# Minibinder design against a gammaproteobacterial chemotaxis protein

The target is a chemotaxis protein from Gammaproteobacteria, or possibly one domain of it.

Target sequence: MPTGIVDALFKVGSALFDLRNALSEARQARKKTVADFLSGIAQTIETTSASLRQGIYPHGTCQELLAHADHMVKAIGDLVGETEATDLASQLKEVWQIEQLYGQLQSAAPEDKHRSLDTLDQAAGLFRATAAFVLVSP

Starting binder, 81 residues: MEEKIIKILLEAIEDMIGILRFLMKEVDDPDEDKKEQLEEFMEEYVKAKKKRDFSIKNLIKLLEKMFELFKALYKEYEKQN

Predicted starting complex, target first:
Amino acid sequence: MPTGIVDALFKVGSALFDLRNALSEARQARKKTVADFLSGIAQTIETTSASLRQGIYPHGTCQELLAHADHMVKAIGDLVGETEATDLASQLKEVWQIEQLYGQLQSAAPEDKHRSLDTLDQAAGLFRATAAFVLVSP
Amino acid sequence: MEEKIIKILLEAIEDMIGILRFLMKEVDDPDEDKKEQLEEFMEEYVKAKKKRDFSIKNLIKLLEKMFELFKALYKEYEKQN
Repeated sequence: MPTGIVDALFKVGSALFDLRNALSEARQARKKTVADFLSGIAQTIETTSASLRQGIYPHGTCQELLAHADHMVKAIGDLVGETEATDLASQLKEVWQIEQLYGQLQSAAPEDKHRSLDTLDQAAGLFRATAAFVLVSP
Repeated sequence: MEEKIIKILLEAIEDMIGILRFLMKEVDDPDEDKKEQLEEFMEEYVKAKKKRDFSIKNLIKLLEKMFELFKALYKEYEKQN
């Protein structure tokens, strides 16, 4: 069962997968900058998942998600519009949901813990796949 | 450099396969056409890997099809949740 943070990440990631079309005529350097932004989010999610698999509260990743959210308008605001970028940033700023997930996993059966964390890794995969799509498209 | 791009695309396709399989399990009574599409994409991917004949253009097209299927499945997932 996905958690609130997983749902938020899928929502943001799904909104951003069309950036390839918005970047169709952009210079390769701009495509790389956007792809690096998306990959950074994927890395933060993977770090969160790795910490949670070890039973460790992911202290740094809450701040990383806030930093990614604060960069959203600058990174993609001209591509999706400042209002949309702001809405996506607010979805990413719901870092309290990581606290909720951590608490749930403390008492979860091993199979349920693995399923929840595998779903979180899939959210990272969405951002990674989108980054690849942006980077390699004409 | 072409080899690096192919690796990136293959990893993205693997990620999308996982995501699409997840959504397929979460959506109640998924459309039979969408099940067939996913099976077709997975077969296309396996065939390309067996031949070791990777075309960047073809991998991009496969990834595009996978994203379109993702859009449809995610829209249905949102309706049900």

The site is almost entirely helical. Target Phe10, Phe17, Leu126, Ala129, Ala132, Phe133 and Val136 form a hydrophobic surface, accompanied by charged Asp7, Lys11, Asp18, Arg20 and Arg128. The binder meets it with helices 1 and 3. All structures and binding effects described here are computed, not measured. Residues belong to the binder unless identified as the target's.

## 1. F22I/Y77F

The F22I/Y77F variant is predicted to lose affinity relative to the starting design. In helix 1, Phe22 rests against target Phe10 and Thr119, whereas Ile22 meets target Gln122 instead. Position 77 in helix 3 only grazes the target with either ring, so the shorter, beta-branched isoleucine is the likelier cause.

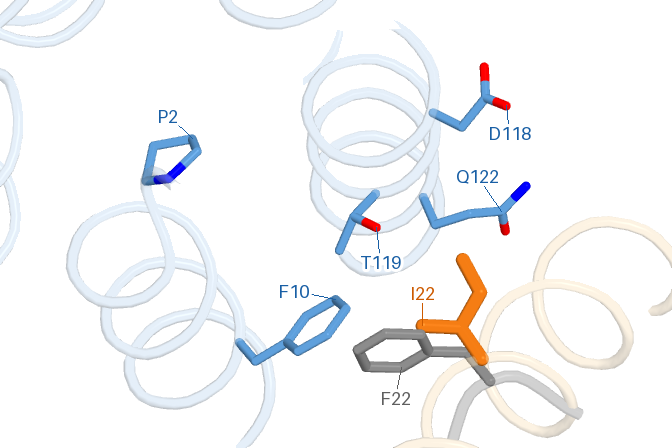
F22I, with the old side chain in gray, the new one in orange, and target residues including Phe10, Thr119 and Gln122 in blue. Here and below, any dashes link polar atoms that lie close in one sampled model; the text goes by what most predictions agree on, which may be fewer bonds.

## 2. L63W/K71F

With L63W/K71F in helix 3, predicted affinity falls far below that of the starting design. Leu63 originally contacts target Phe133, while Lys71 lies against target Phe17 and forms a salt bridge with target Asp18. The variant cannot be placed reliably, so its contacts are unknown. Crowding by tryptophan and loss of the charge pair are both plausible.

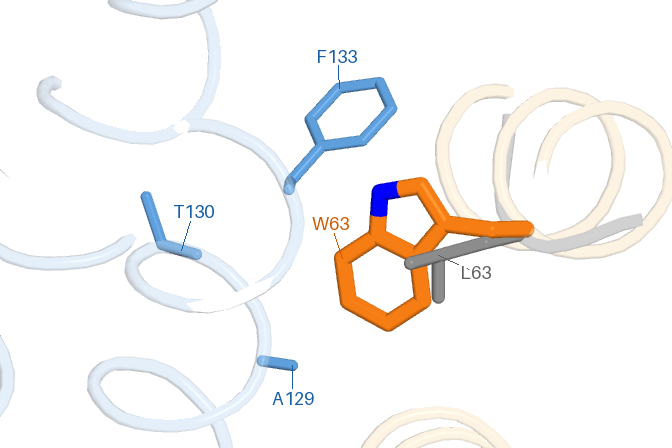
L63W, overlaid on the earlier design's pose, with target Ala129, Thr130 and Phe133.

## 3. A12G/Y77W

Modelled affinity following A12G/Y77W decreases relative to the starting design. Ala12 in helix 1 sits against target Ala129, which glycine hardly reaches. Trp77 finds no lasting contact, and Glu78 comes near the like-charged target Asp7. Losing the alanine methyl may cost both packing and helix stability, though neither mutation is tested alone.

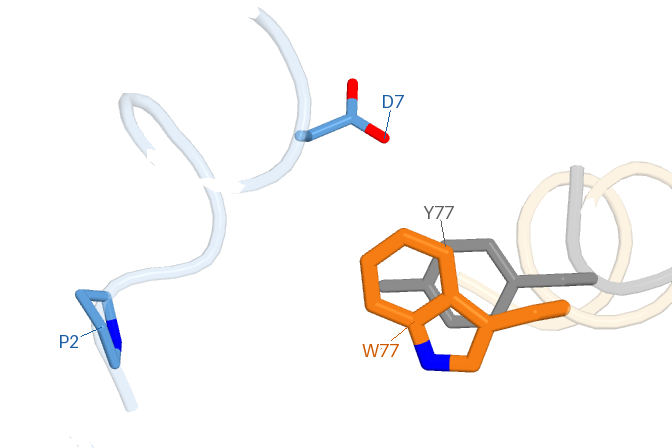
Y77W with target Pro2 and Asp7.

## 4. I5K/Y74F

The I5K/Y74F mutant looks like an improvement in the predictions, and both mutations are carried forward. Lys5 keeps the contact that Ile5 makes with target Val136, presumably through its aliphatic stem. In helix 3, Phe74 stays on target Phe10 but exchanges target Ser14 for target Lys11, while Tyr77 settles against target Asp7. Removing the hydroxyl may let the ring seat better, although Lys5 could also contribute.

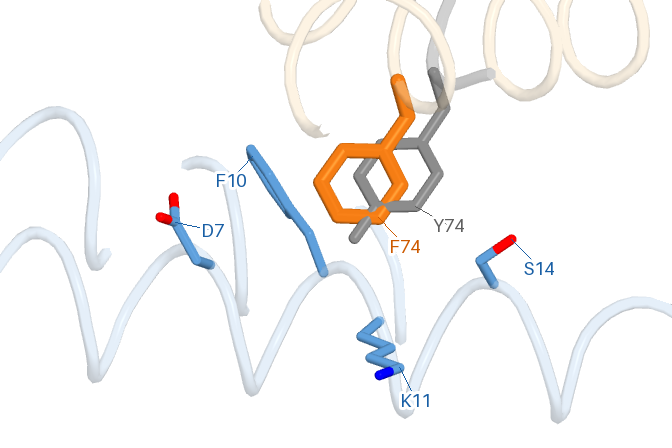
Y74F with target Asp7, Phe10, Lys11 and Ser14.

## 5. F22P/L63F

Put simply, F22P/L63F is expected to make the binder stick far less tightly than the best design so far. Pro22 gives up target Phe10 and Thr119 for target Gln122, and proline probably distorts helix 1. Phe63 extends from target Phe133 to target Phe17 and Ala129, but Phe67 loses target Ala129, Thr130 and Phe133. The added ring may be competing with its neighbour for space.

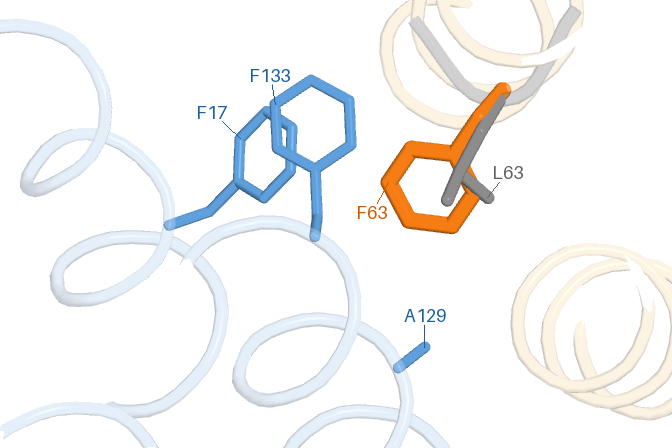
L63F with target Phe17, Ala129 and Phe133.

## 6. F70N/E78L

The F70N/E78L variant is predicted to lose affinity. Phe70 in helix 3 covers target Ser14 and Leu126, which the small, polar asparagine only brushes. Position 78 remains at the fringe of target Lys11, so lost hydrophobic packing at position 70 is the more likely explanation.

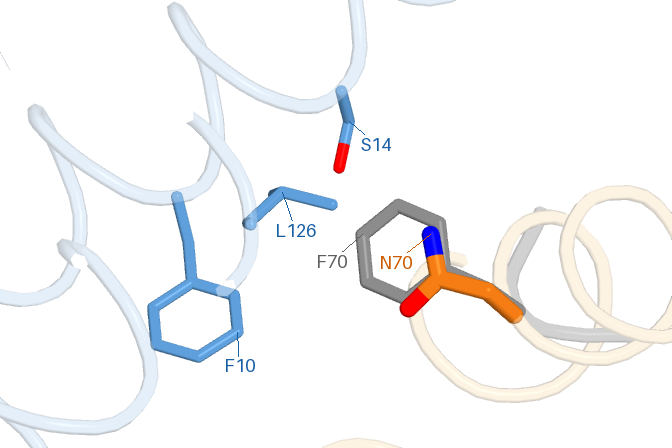
F70N with target Phe10, Ser14 and Leu126.

## 7. E64I/F74R

With E64I/F74R, computed affinity drops below that of the best design so far. Ile64 keeps the contact with target Phe133 but cannot replace the glutamate's salt bridge to target Arg20. Arg74 leaves target Phe10 and Lys11 to hydrogen-bond with target Ser14, and Tyr77 loses its hold on target Asp7. The new hydrogen bond apparently does not repay these losses.

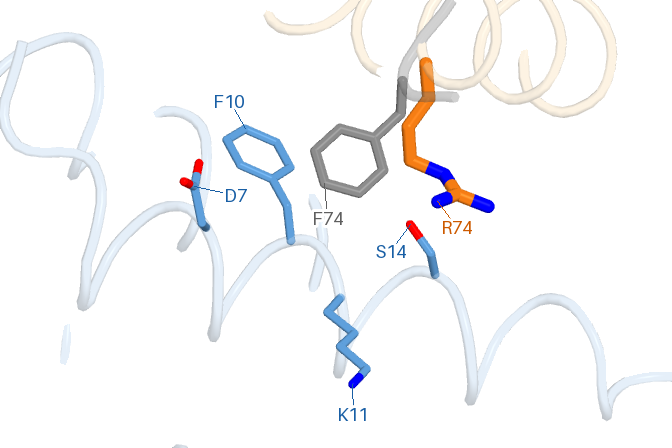
F74R with target Asp7, Phe10, Lys11 and Ser14.

## 8. R21K/F67Y

Predicted affinity following R21K/F67Y decreases. Position 21 makes no persistent target contact with either side chain, whereas Phe67 nestles among target Phe17, Leu126, Ala129, Thr130 and Phe133. Tyr67 hydrogen-bonds to target Thr130, including its backbone, and no longer contacts target Phe133. Burying a hydroxyl in this largely nonpolar pocket may cost more than the bonds return.

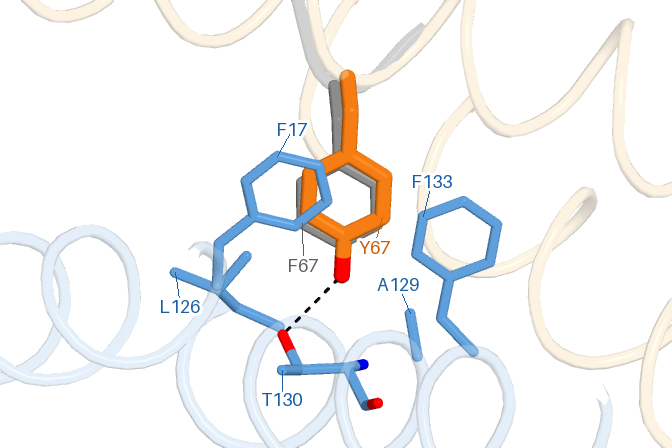
F67Y with target Phe17, Leu126, Ala129, Thr130 and Phe133.

## 9. F74W/E78W

The F74W/E78W mutant looks like a step backward in predicted binding. Trp74 contacts target Phe10 and Lys11 just as phenylalanine does, and Trp78, like glutamate, only skims target Lys11. The contacts do not explain the decline.

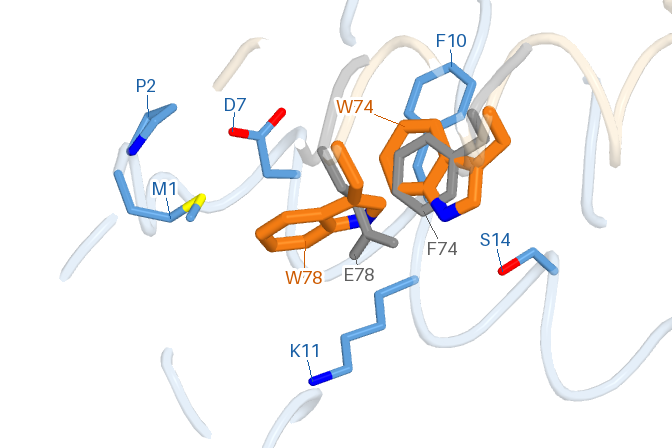
F74W/E78W with target residues including Asp7, Phe10, Lys11 and Ser14.

## 10. F22Y/E78M

F22Y/E78M is expected to leave the binder sticking about as tightly as before, and neither mutation is kept. Tyr22 preserves the ring's contacts with target Phe10 and Thr119, while Met78 remains marginal to target Lys11. This part of the site appears to accept a hydroxyl.

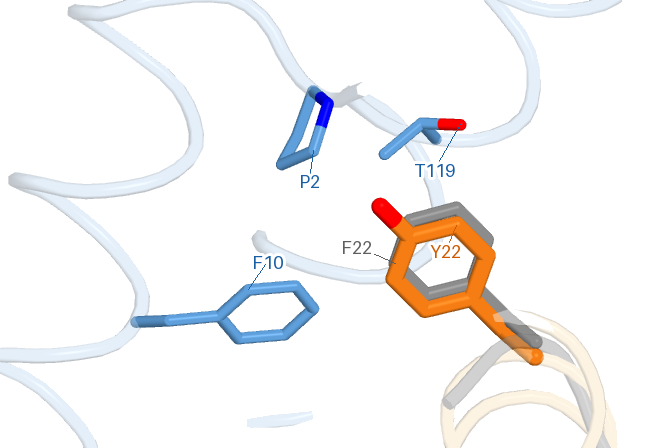
F22Y with target Pro2, Phe10 and Thr119.

## 11. F22L/Y77M

The F22L/Y77M variant is predicted to roughly match the affinity of the best design so far, which stays unchanged. Leu22 retains target Phe10 and Thr119 and adds target Gln122, suggesting that this position need not be aromatic. Met77 trades the tyrosine's hydrogen bond and packing with target Asp7 for contact with target Pro2, while Glu26 engages target Met1. These gains and losses may cancel.

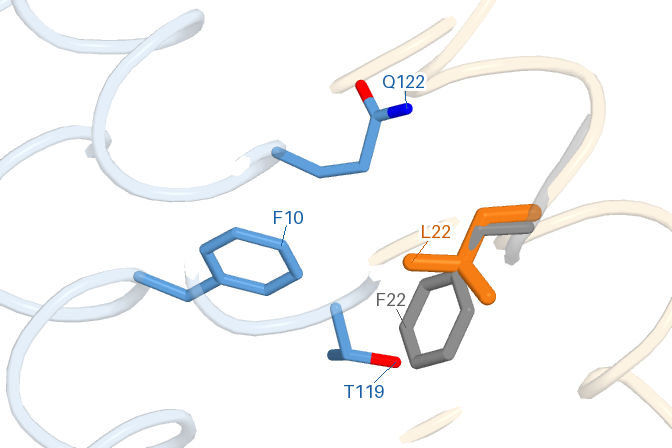
F22L with target Phe10, Thr119 and Gln122.

## 12. F70I/Y77N

With F70I/Y77N, modelled affinity falls sharply. Ile70 loses target Ser14 and scarcely reaches target Leu126, and Asn77 lets go of target Asp7. Helix 3 thus loosens in two places. Hydrophobicity alone seems insufficient at position 70 without the ring's reach and shape.

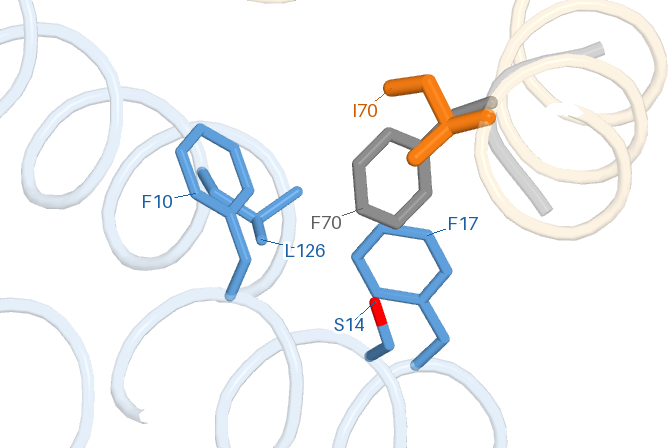
F70I with target Phe10, Ser14, Phe17 and Leu126.

## 13. K5W/L9F

Computed affinity following K5W/L9F decreases greatly. Both original side chains rest on target Val136. Trp5 adds target Leu135, and Phe9 adds target Ala132 and Phe133. However, Ile8 loses target Ala132, Met16 loses target Ala129, and the salt bridge from Asp15 to target Arg128 breaks. Lys25 also approaches the like-charged target Arg115. The added bulk probably levers helix 1 out of position.

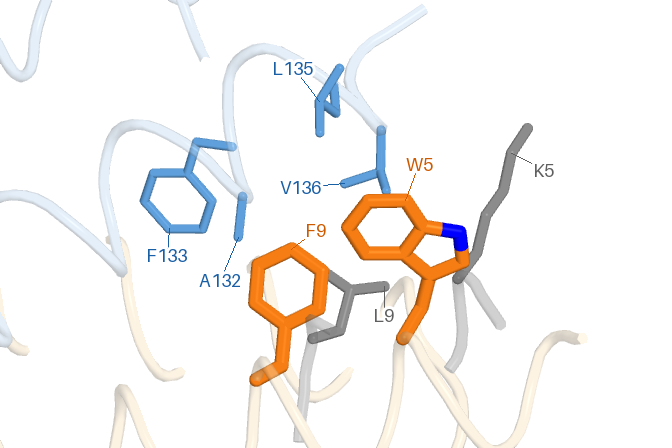
K5W/L9F with target Ala132, Phe133, Leu135 and Val136.

## 14. F22A/Y77Q

The F22A/Y77Q mutant looks like a setback in the predictions. Ala22 loses target Phe10 and Thr119 and only grazes target Gln122. Gln77 gives up target Asp7 for a faint contact with target Met1. Both mutations remove packing with little in return, which plausibly accounts for the result.

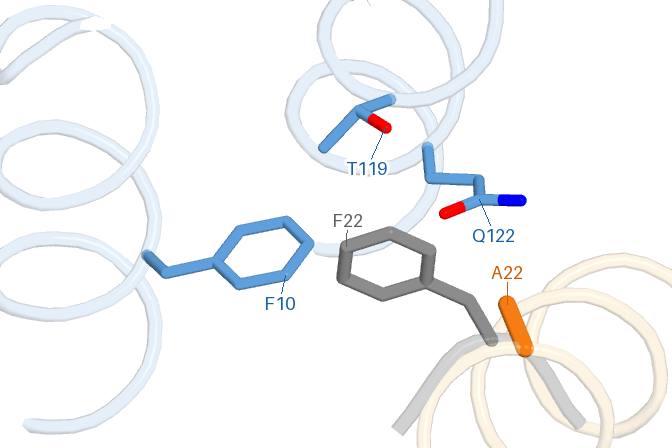
F22A with target Phe10, Thr119 and Gln122.

## 15. F22L/L23F

Put simply, F22L/L23F is predicted to make the binder stick more tightly, and both mutations are carried forward. Leu23 hardly reaches target Phe10, but Phe23 lies against it. Leu22 also contacts that ring, while exchanging target Thr119 for target Gln122. Nearby, Met16 gains target Leu126, Phe70 gains target Phe10, and the Gly18 backbone hydrogen-bonds to target Gln122.

Because F22L is roughly neutral alongside Y77M, the new ring at position 23 is a plausible source of the gain. It may still depend on the smaller leucine beside it to fit.

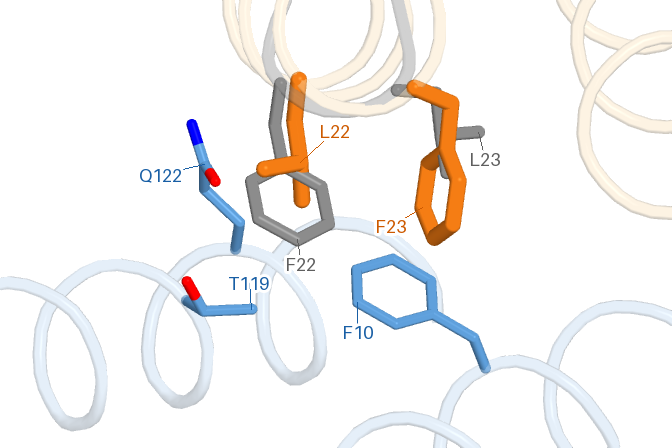
F22L/L23F with target Phe10, Thr119 and Gln122.

## 16. Y77W/E78R

The Y77W/E78R variant is predicted to keep about the same affinity as the best design so far, and is not adopted. Trp77 spreads over target Thr3, Val6 and Asp7 but lacks the tyrosine's hydrogen bond. Arg78 forms a salt bridge with target Asp7, yet sits near the positive target Lys11. Met16 also loses target Leu126 and Leu22 loses target Phe10, so the changes seem to offset one another.

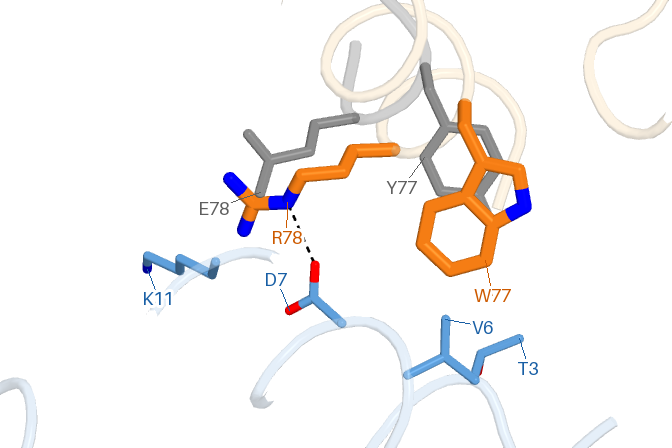
Y77W/E78R with target Thr3, Val6, Asp7 and Lys11.

## 17. D15Y/I19K

With D15Y/I19K in helix 1, predicted affinity drops steeply. Beforehand, Asp15 lies over target Gly125 and pairs with target Arg128, while Ile19 fits among target Phe10, Gln122 and Leu126. No dependable bound arrangement emerges for the variant. Removing a salt bridge, adding bulk and placing a charge on a hydrophobic patch could each contribute.

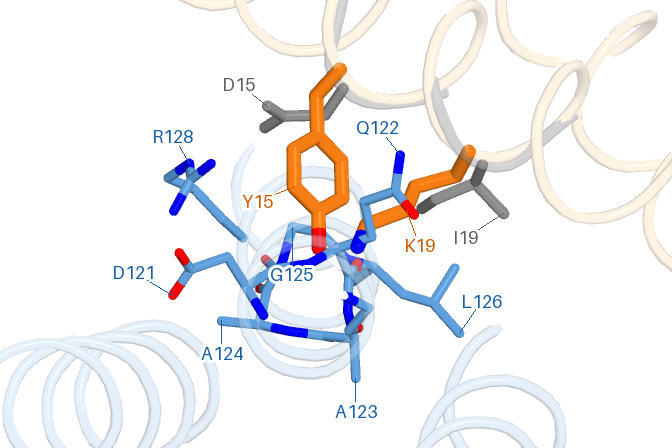
D15Y/I19K, overlaid on the earlier design's pose, with target residues including Gln122, Gly125, Leu126 and Arg128.

## 18. F70M/F74W

Modelled affinity following F70M/F74W decreases by a wide margin. Met70 keeps target Leu126 but trades target Phe10 and Ser14 for target Gly13. Trp74 stays on target Phe10, hydrogen-bonds to its backbone, and shifts from target Lys11 to target Ser14. Helix 1 gains some contacts, but Met16 loses target Leu126, Gly18 its bond to target Gln122, and Ile19 target Phe10. The pair appears to disturb how the two helices share this surface.

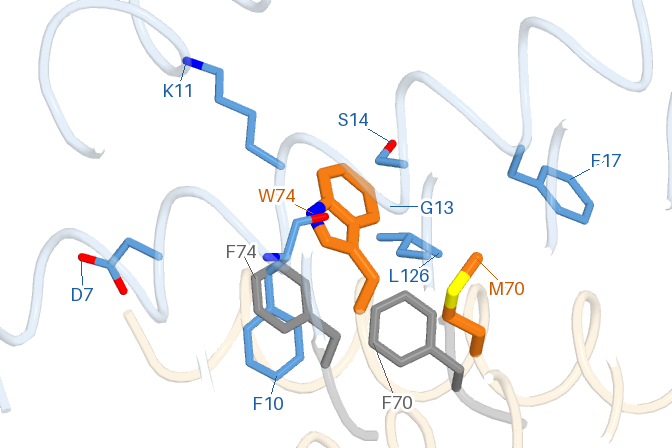
F70M/F74W with target residues including Phe10, Gly13, Ser14 and Leu126.

## 19. M16A/E64F

The M16A/E64F mutant looks like a step backward in computed affinity. Met16 spans target Leu126 and Ala129, whereas alanine holds neither. Phe64 lies against target Arg20 and Phe133 but cannot form the glutamate's salt bridge. Either the lost packing or the lost charge pair could be responsible.

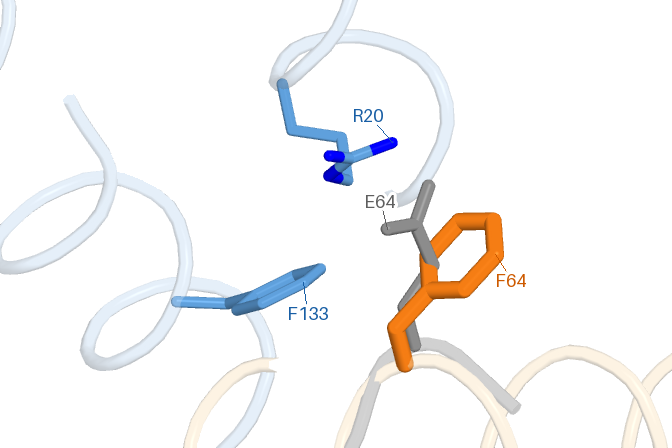
E64F with target Arg20 and Phe133.

## The final design and what the target favors

The best design overall is variant 15, which carries I5K/F22L/L23F/Y74F. It is predicted to bind far better than the starting design, and its interface is modelled with confidence.

Final sequence: MEEKKIKILLEAIEDMIGILRLFMKEVDDPDEDKKEQLEEFMEEYVKAKKKRDFSIKNLIKLLEKMFELFKALFKEYEKQN

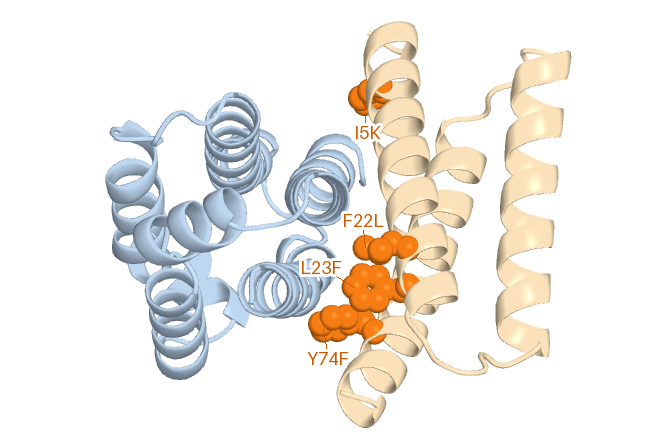
The final complex, with the target in pale blue, the binder in pale orange, and side chains that differ from the start as orange spheres.

The predictions favor a closely fitted hydrophobic face shared between two helices. Ile19, Leu22, Phe23, Phe70 and Phe74 surround target Phe10, while Ala12, Met16 and Phe67 cover the region around target Leu126 and Ala129. Lys5, Ile8, Leu9, Ile60 and Leu63 continue the interface over target Ala132, Phe133 and Val136. Among the side chains tried, phenylalanine fares best at positions 67, 70 and 74, and position 22 accepts leucine, phenylalanine or tyrosine.

The favored design also matches the surrounding charges: Asp15 with target Arg128, Glu64 and Glu68 with target Arg20, and Lys71 with target Asp18. Tyr77 hydrogen-bonds to target Asp7, although positions 77 and 78 tolerate some substitution.

Since mutations come in pairs, single-position preferences are inferences. With that limit, the predictions argue against larger aromatics at positions 5, 9 and 63, trimming positions 12, 16 or 70, and placing proline, alanine or isoleucine at 22. They also disfavor polar groups at 19, 67, 70 and 74, and trading salt bridges for hydrophobic bulk.